Scientist: The target is a histidine kinase/HSP90-like ATPase domain-containing protein from Streptomycetaceae.

Target sequence: MYVSEQQAGPPVAVCGFYLAPRKAGFVLHMSASKGNLREMRHHLYEVVTAAGLSVETAESAQLVASELVGNAVRACGPWVPVVVQLSLGEGDIQLQVHDPHRDALPMRQELSPDNAEEVSGRGLWILDAVAPGWIVETTPLGKQVTCSLPRQPTS

Starting binder: DDDDEELREALLELAESLGLEKAPSLFEPLFDLVEDLPRELRSQALFMAYVAAKLGPELTPETILEMVRAFVEFRRAAIREAREEEEEQ

Computed backbone of the complex, before any changes:
């Protein structure tokens, strides 16, 4: 297994996008940019559908990852370094996003129906809907959010 | 002073989290890369090194440092451009 060959050499360091394949999933190290978010969504879709899972499952993974990375950008600024980890086990699909913002996320209780769409916490409503029971854990120098997504086969 | 002490504490936390195998190879080069950064960029760069080392066992210290250096250089350029736009107003 030659993971270093799949780093694609120096362009990864310049682009801030490094995808490390795993047996069932991947680990993506990236600096959050619009282009890198597009590439992240592409790989999420390809890996989930190649595993025989539904388009709906792939789109849920894309949505959750995009919201979590978007929250990190809002808290830390553009190009924030994040890691997106996708695990396609036998059970639910696990998506983990690591970001450097250790402060507590605005939680569900803070949202008002009147302005939940515009002001804050929109991504948290999506997490509650798509990955109920998501977990946040503090890590050295940052945090990780773990989301379990139900498997939905193609038929 | 307080900024240097905070940086040293962050590097020690990184070393304890990563174990001895990778920490010595990362310490001095990381210090050189981040010591003059604003606090927020420094924290992000150290975070980047930590998660890369922890979650990418295949990544060498040299690759991790290249990733961090590229991040730092890019963020410095972006901050400089934003300040120039504000000053024109």
């Amino acid at each position: 297994m030659y993971v270093s060959e799949q780093q694609a050499g120096p362009p990864v360091a310049v682009c801030g996008f490094y995808l490390a394949p795993r047996k069932a999933g991947f680990v993506l190290h990236m600096s959050a940019s619009k282009g890198n978010l597009r590439e992240m969504r592409h790989h999420l879709y390809e890996v989930v559908t190649a595993a025989g899972l539904s388009v709906e499952t792939a789109e849920s993974a894309q949505l959750v990852a995009s919201e979590l990375v978007g929250n990190a950008v809002r808290a830390c600024g553009p190009w924030v370094p994040v890691v997106v980890q996708l695990s396609l086990g036998e059970g639910d699909i696990q998506l983990q996003v690591h970001d450097p913002h250790r402060d507590a996320l605005p939680m569900r209780q803070e949202l008002s129906p009147d302005n939940a769409e515009e002001v804050s916490g929109r991504g948290l409503w999506i997490l509650d809907a798509v990955a109920p029971g998501w977990i946040v854990e503090t890590t050295p120098l940052g945090k990780q959010v773990t989301c379990s997504l139900p498997r939905q086969p193609t038929s | 002073d307080d900024d240097d002490e905070e940086l040293r504490e962050a590097l020690l936390e990184l070393a304890e989290s990563l174990g001895l195998e990778k920490a010595p190879s990362l310490f001095e080069p990381l210090f050189d890369l981040v010591e003059d950064l604003p606090r927020e960029l420094r924290s992000q760069a150290l975070f980047m090194a930590y998660v890369a080392a922890k979650l990418g066992p295949e990544l060498t210290p040299e690759t991790i440092l290249e990733m961090v250096r590229a991040f730092v250089e890019f963020r410095r350029a972006a901050i400089r451009e934003a300040r120039e736009e504000e000053e024109e107003q």

Colleague: Every binding outcome here is computed from predicted structures, and neither is measured.

Scientist: What happens with the binder mutations phenylalanine 47 to tyrosine and leucine 59 to threonine? Phe47 lies against target Pro81, His98, Asp99, Pro100 and Leu141, and Leu59 against target Tyr18 and His29.

Colleague: The mutant is predicted to impair binding severely, and has no reliable placement. Both mutations add hydroxyls where nonpolar groups made contact, which may be costly.

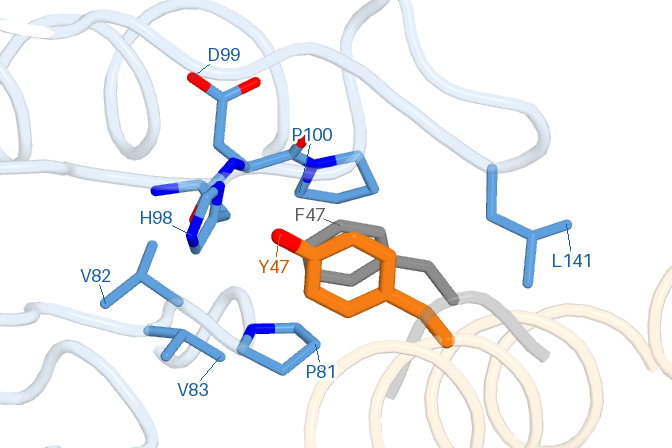
Phenylalanine 47 to tyrosine near target Pro81, His98 and Pro100, with old side chains gray, new ones orange and target residues blue. Dashes in these pictures mark polar contacts in a single prediction; the description keeps to bonds found in a majority of the models.

Scientist: And glutamate 58 to lysine with threonine 63 to valine? Glu58, in a loop, hydrogen-bonds to target Tyr18 and forms a salt bridge with target Arg22. Thr63 has no lasting contact.

Colleague: Far inferior by the score, with the docking uncertain. Lysine plausibly turns attraction to Arg22 into repulsion.

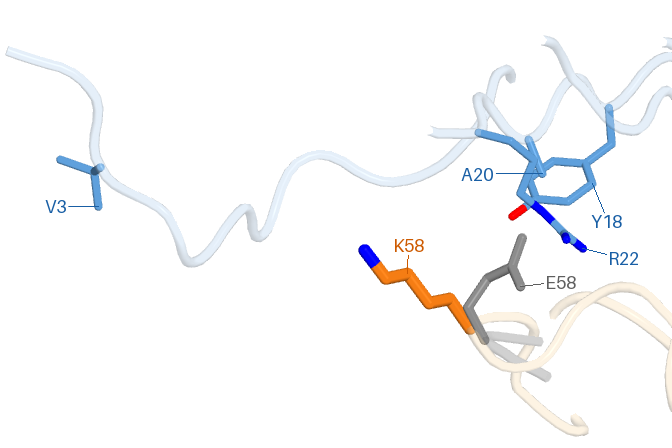
Glutamate 58 to lysine near target Tyr18 and Arg22.

Scientist: Take glutamate 13 to arginine, tyrosine 50 to lysine, glycine 56 to aspartate and arginine 75 to leucine. Tyr50 rests on target Pro140. Glu13 only grazes that proline, Gly56 target Arg22 and His29, and Arg75 target Cys76 and Pro78.

Colleague: Predicted binding suffers greatly, and no dependable complex emerges. Losing the ring against Pro140, or glycine's flexibility in the loop, could be responsible.

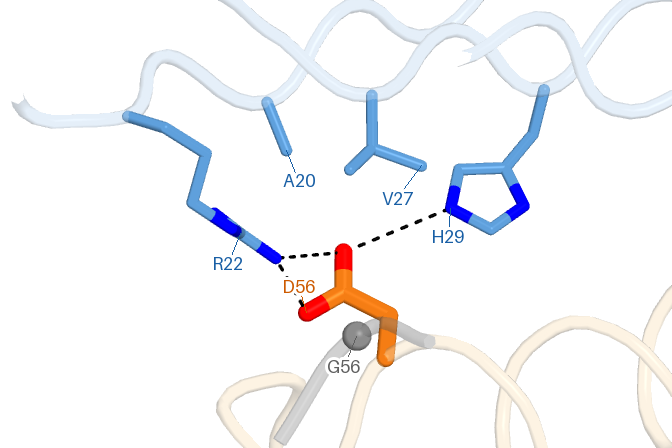
Glycine 56 to aspartate near target Arg22 and His29.

Scientist: What about phenylalanine 47 to serine, tyrosine 50 to aspartate, alanine 52 to serine and glutamate 66 to proline? Beside the two rings' contacts, Ala52 brushes target His29 and Glu66 target Ala13.

Colleague: That mutant is also far inferior by the score, its position unresolved. Two rings leave the interface, and proline probably disrupts helix 4.

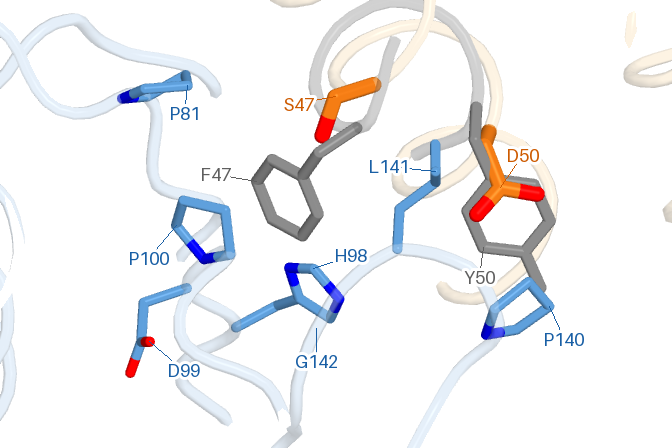
Phenylalanine 47 to serine and tyrosine 50 to aspartate near target Pro81, Pro100 and Pro140.

Scientist: Suppose we make valine 51 to tyrosine and leucine 55 to arginine, in helix 3. Both residues contact target Val83; Leu55 also meets target His98, and its backbone hydrogen-bonds to target Arg22.

Colleague: The score is essentially unchanged, so the start remains the current lead. Tyr51 meets His98 and hydrogen-bonds to target Thr139 and the Pro140 backbone. Arg55 keeps the backbone bond and adds one to target Gln144, while binder Phe47 reaches target Val82 and Val83. These gains may just offset the nonpolar contacts given up.

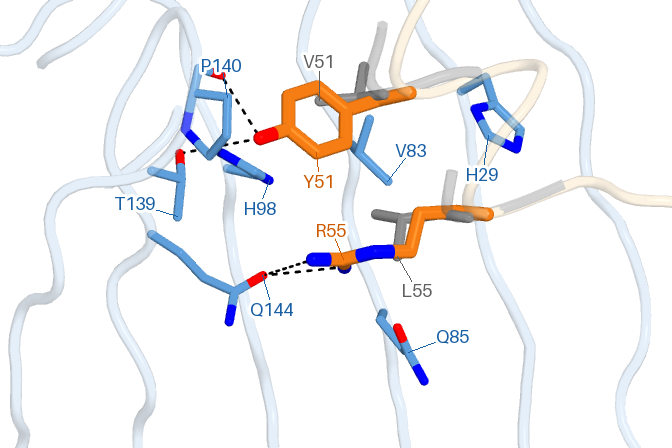
Valine 51 to tyrosine and leucine 55 to arginine near target His98, Thr139 and Gln144.

Scientist: Consider alanine 52 to serine, leucine 59 to phenylalanine, methionine 67 to glutamine and phenylalanine 74 to tyrosine. The first three old residues touch target His29 to varying degrees, and Phe74 lies against target Trp79.

Colleague: They are predicted to impair binding heavily. The binder shifts: Phe59 retains only target Tyr18, Gln67 moves to target Ala13, and Tyr74 adds target Cys15. Binder Gln44 loses its hydrogen bond to the target Cys76 backbone, and binder Leu55 leaves target His98. Weaker packing around His29 may permit the slip.

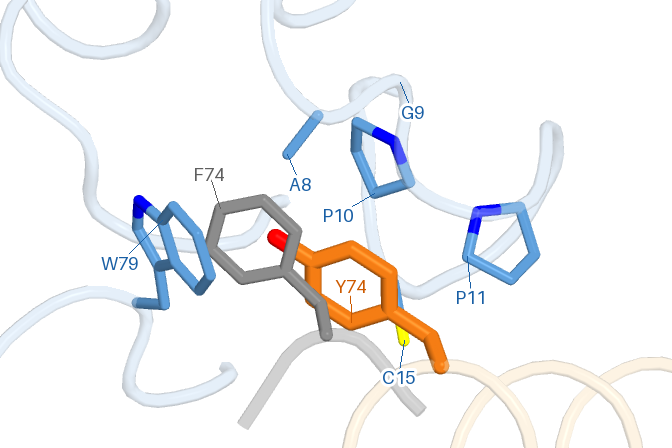
Phenylalanine 74 to tyrosine near target Cys15 and Trp79.

Scientist: How about leucine 14 to alanine, glutamine 44 to arginine, tyrosine 50 to phenylalanine and phenylalanine 71 to leucine? Leu14 has no regular target partner. Gln44 has that Cys76 bond, Tyr50 contacts target Pro140, and both Gln44 and Phe71 contact target Pro81.

Colleague: By the score, far inferior. The binder sits differently, with Arg44 touching Cys76 without the bond, Phe50 moving to target Leu141, and Leu71 still on Pro81. The missing bond may matter, though it isn't isolated.

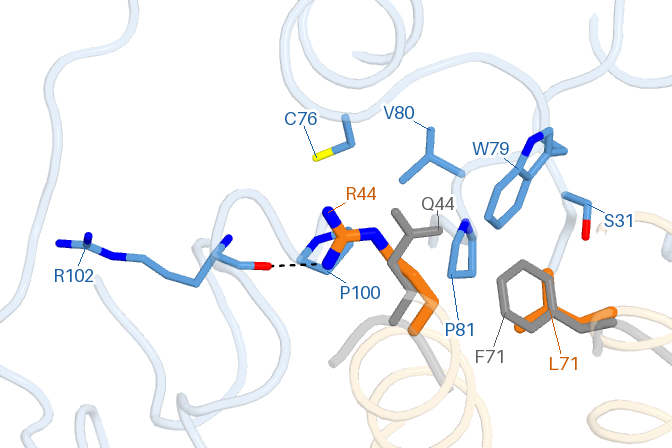
Glutamine 44 to arginine and phenylalanine 71 to leucine near target Cys76 and Pro81.

Scientist: And glutamate 13 to phenylalanine, phenylalanine 47 to leucine, leucine 55 to glutamine and phenylalanine 71 to glycine? That alters a light contact with target Pro140, both rings on target Pro81, and the leucine on target Val83.

Colleague: Modelled binding falls sharply. Phe13 gains target Pro140 and Leu141, but the binder moves, Leu47 misses target His98, and Gln55 and Gly71 make only glancing contacts. New packing at the edge apparently cannot replace the central contacts.

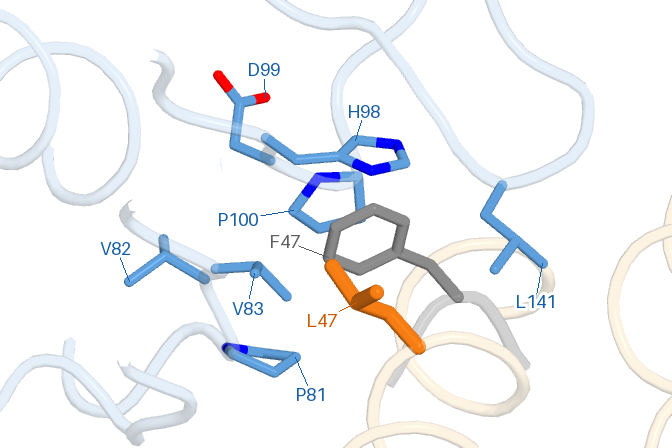
Phenylalanine 47 to leucine near target Pro81, His98 and Pro100.

Scientist: What of valine 51 to glutamine and phenylalanine 74 to arginine? The old residues touch target Val83 and Trp79, respectively.

Colleague: This pair is predicted to improve binding, and the mutant becomes the current lead. Gln51 keeps Val83 and reaches target His98, while Arg74 stays on Trp79; binder Leu59 loses target His29. Glutamine's reach may help, as may arginine's positive charge beside an aromatic ring, but their effects aren't separated.

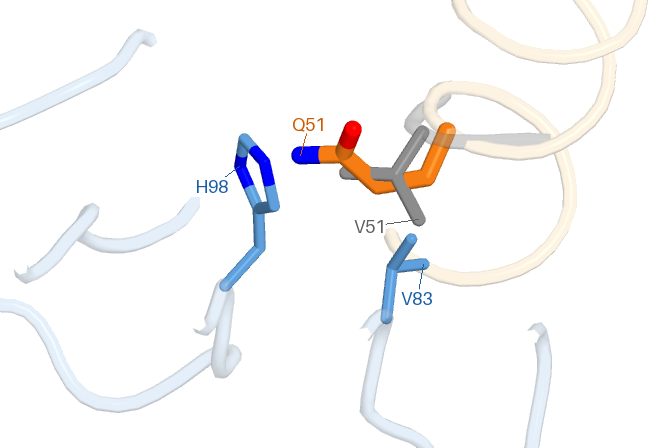
Valine 51 to glutamine near target Val83 and His98.

Scientist: On that lead, what do phenylalanine 47 to leucine and phenylalanine 71 to leucine do? Both rings contact target Pro81.

Colleague: They leave it far inferior by the score, without a trustworthy pose. Aromatic faces stack well against proline, so greasiness alone is probably insufficient.

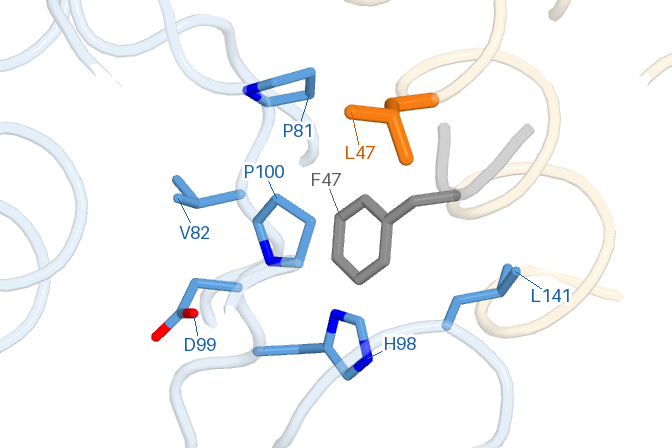
Phenylalanine 47 to leucine near target Pro81 and Pro100.

Scientist: Take leucine 46 to isoleucine, alanine 52 to valine, glutamate 58 to lysine and arginine 75 to lysine. Leu46 skims target Leu141, Ala52 skims target His29, and Glu58 pairs with target Arg22. Arg75 now hydrogen-bonds to the target Pro78 backbone.

Colleague: The prediction is badly impaired binding. In a shifted pose, Lys75 bonds to the target backbone at Cys76, Gly77 and Pro78, but Lys58 has no stable partner and binder Leu55 loses its bond to Arg22. Charge reversal is again a suspect.

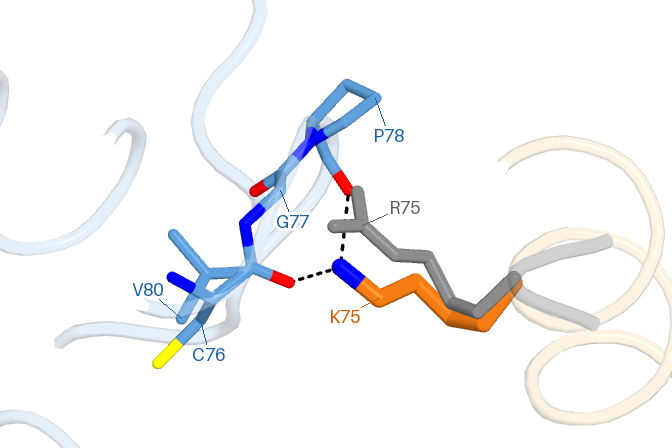
Arginine 75 to lysine near target Cys76, Gly77 and Pro78, with the old binder laid onto the new pose.

Scientist: What about leucine 14 to phenylalanine, phenylalanine 47 to methionine, leucine 55 to proline and arginine 74 to lysine? Leu14 grazes target Leu141, Phe47 covers the target Pro81 patch, Leu55 contacts target Val83, Gln85 and His98, and Arg74 target Trp79.

Colleague: The mutant is much inferior by the score and cannot be placed reliably. Methionine lacks the flat ring, and proline may distort helix 3.

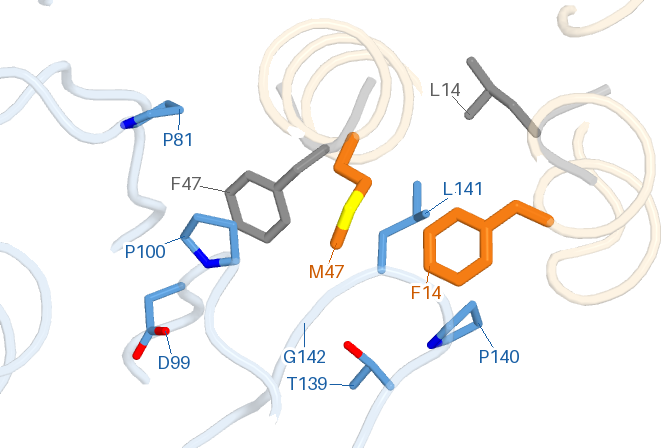
Phenylalanine 47 to methionine and leucine 14 to phenylalanine near target Pro81 and Leu141, laid onto the earlier design's pose.

Scientist: And just leucine 46 to glutamate with leucine 55 to proline, at those same contacts with target Leu141 and around target Val83?

Colleague: These too are predicted to impair binding greatly, leaving the arrangement uncertain. Binder Phe47 is intact, so helix distortion or a charge beside nonpolar Leu141 may suffice.

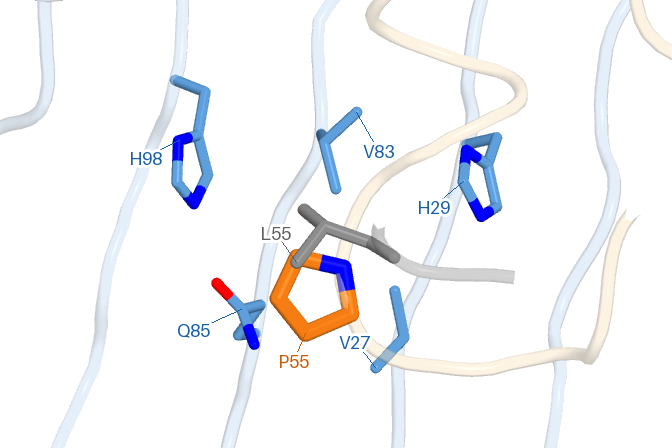
Leucine 55 to proline near target Val83, Gln85 and His98, laid onto the earlier design's pose.

Scientist: Consider leucine 46 to isoleucine, phenylalanine 47 to glutamine, glutamine 51 to tryptophan and phenylalanine 71 to tryptophan. The old residues span target Leu141, Pro81, Val83 and His98.

Colleague: Inferior by the score, though less drastically. Gln47 hydrogen-bonds to the target Asp99 backbone but gives up Pro81 and His98. Ile46 settles against Leu141, Trp51 adds target Thr139, and Trp71 bonds to the target Trp79 backbone. These may partly compensate for the missing Phe47 ring.

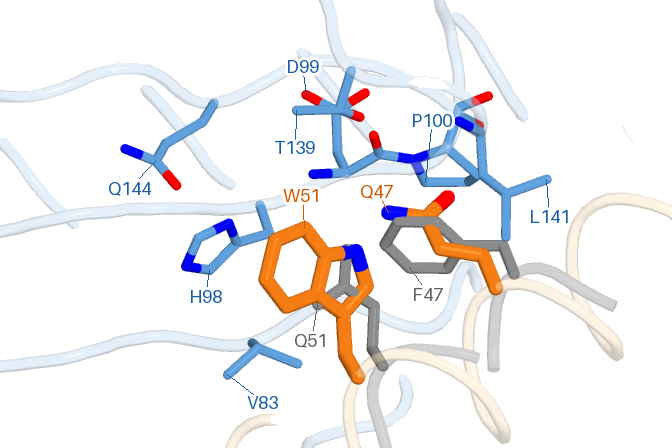
Phenylalanine 47 to glutamine and glutamine 51 to tryptophan near target His98, Asp99 and Thr139.

Scientist: What happens with serine 17 to alanine, alanine 70 to glutamate, arginine 75 to lysine and alanine 78 to isoleucine? Only Arg75 has a consistent contact, with the target Pro78 backbone.

Colleague: The mutant is superior by the score and becomes the current lead. Lys75 bonds to the backbones of target Cys76 and Pro78, and joins binder Ile78 and Phe71 against target Trp79. Glu70 brushes target Ala13 and Val14, while Ala17 stays clear. Fuller cover of Trp79 is a likely reason, though Lys75 also appeared in a much poorer mutant.

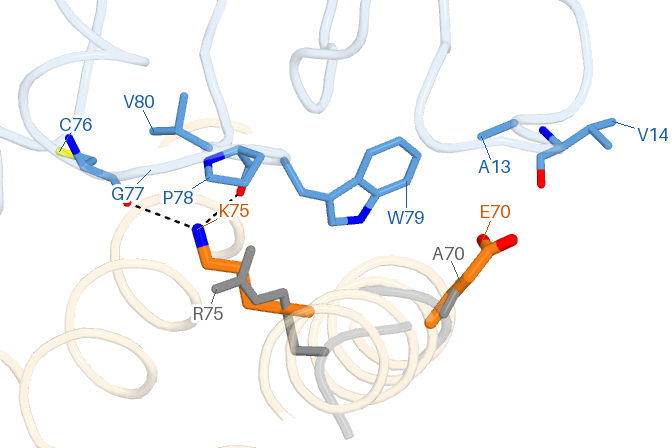
Arginine 75 to lysine and alanine 70 to glutamate near target Cys76, Pro78, Trp79 and Ala13.

Scientist: And glutamine 44 to methionine, leucine 46 to serine, tyrosine 50 to phenylalanine and leucine 59 to isoleucine? Gln44 bonds to target Cys76, Leu46 skims target Leu141, Tyr50 contacts target Pro140 and Leu141, and Leu59 target Tyr18.

Colleague: They are predicted to impair binding severely, with no credible docking. Methionine cannot replace glutamine's hydrogen bond, which is one possible cause.

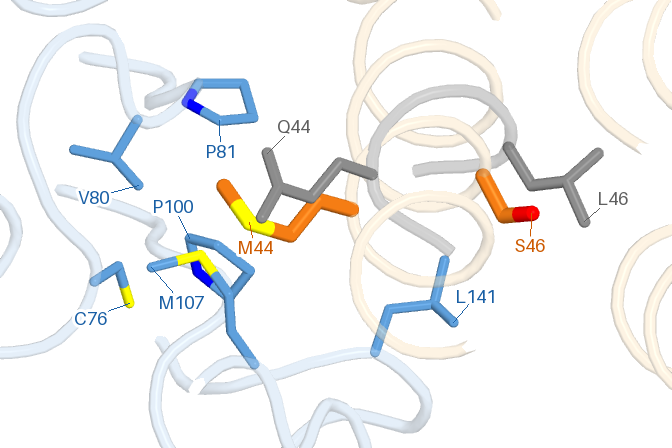
Glutamine 44 to methionine and leucine 46 to serine near target Cys76 and Leu141.

Scientist: Which design is best overall?

Colleague: The current lead, which carries Ala17, Gln51, Glu70, Arg74, Lys75 and Ile78. It is superior to the start by the score, with a confidently predicted interface.

Final binder: DDDDEELREALLELAEALGLEKAPSLFEPLFDLVEDLPRELRSQALFMAYQAAKLGPELTPETILEMVREFVERKRAIIREAREEEEEQ

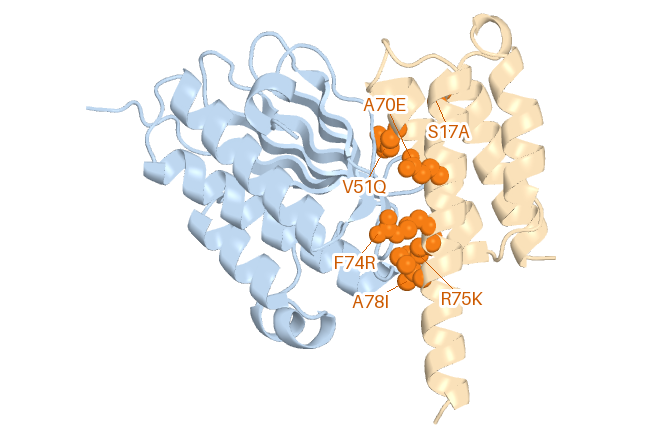
The final complex, with the target pale blue, the binder pale orange and side chains differing from the start as orange spheres.

Scientist: So what does this target want?

Colleague: The predictions favor binder rings against the target's prolines: Phe47 on Pro81 and Pro100, Phe71 on Pro81, and Tyr50 on Pro140. They favor binder Gln44 bonding to target Cys76, acidic binder Glu58 facing target Arg22, and binder Leu59 against target Tyr18. Binder Gln51 and Leu55 cover target Val83 and His98, where longer polar side chains can be tolerated. Target Trp79 appears to suit the long or branched binder residues Arg74, Lys75 and Ile78.

The predictions disfavor replacing Phe47, shrinking Phe71, a positive charge at binder position 58 and prolines within the helices. Since mutations always come in groups, each single-position preference remains an inference.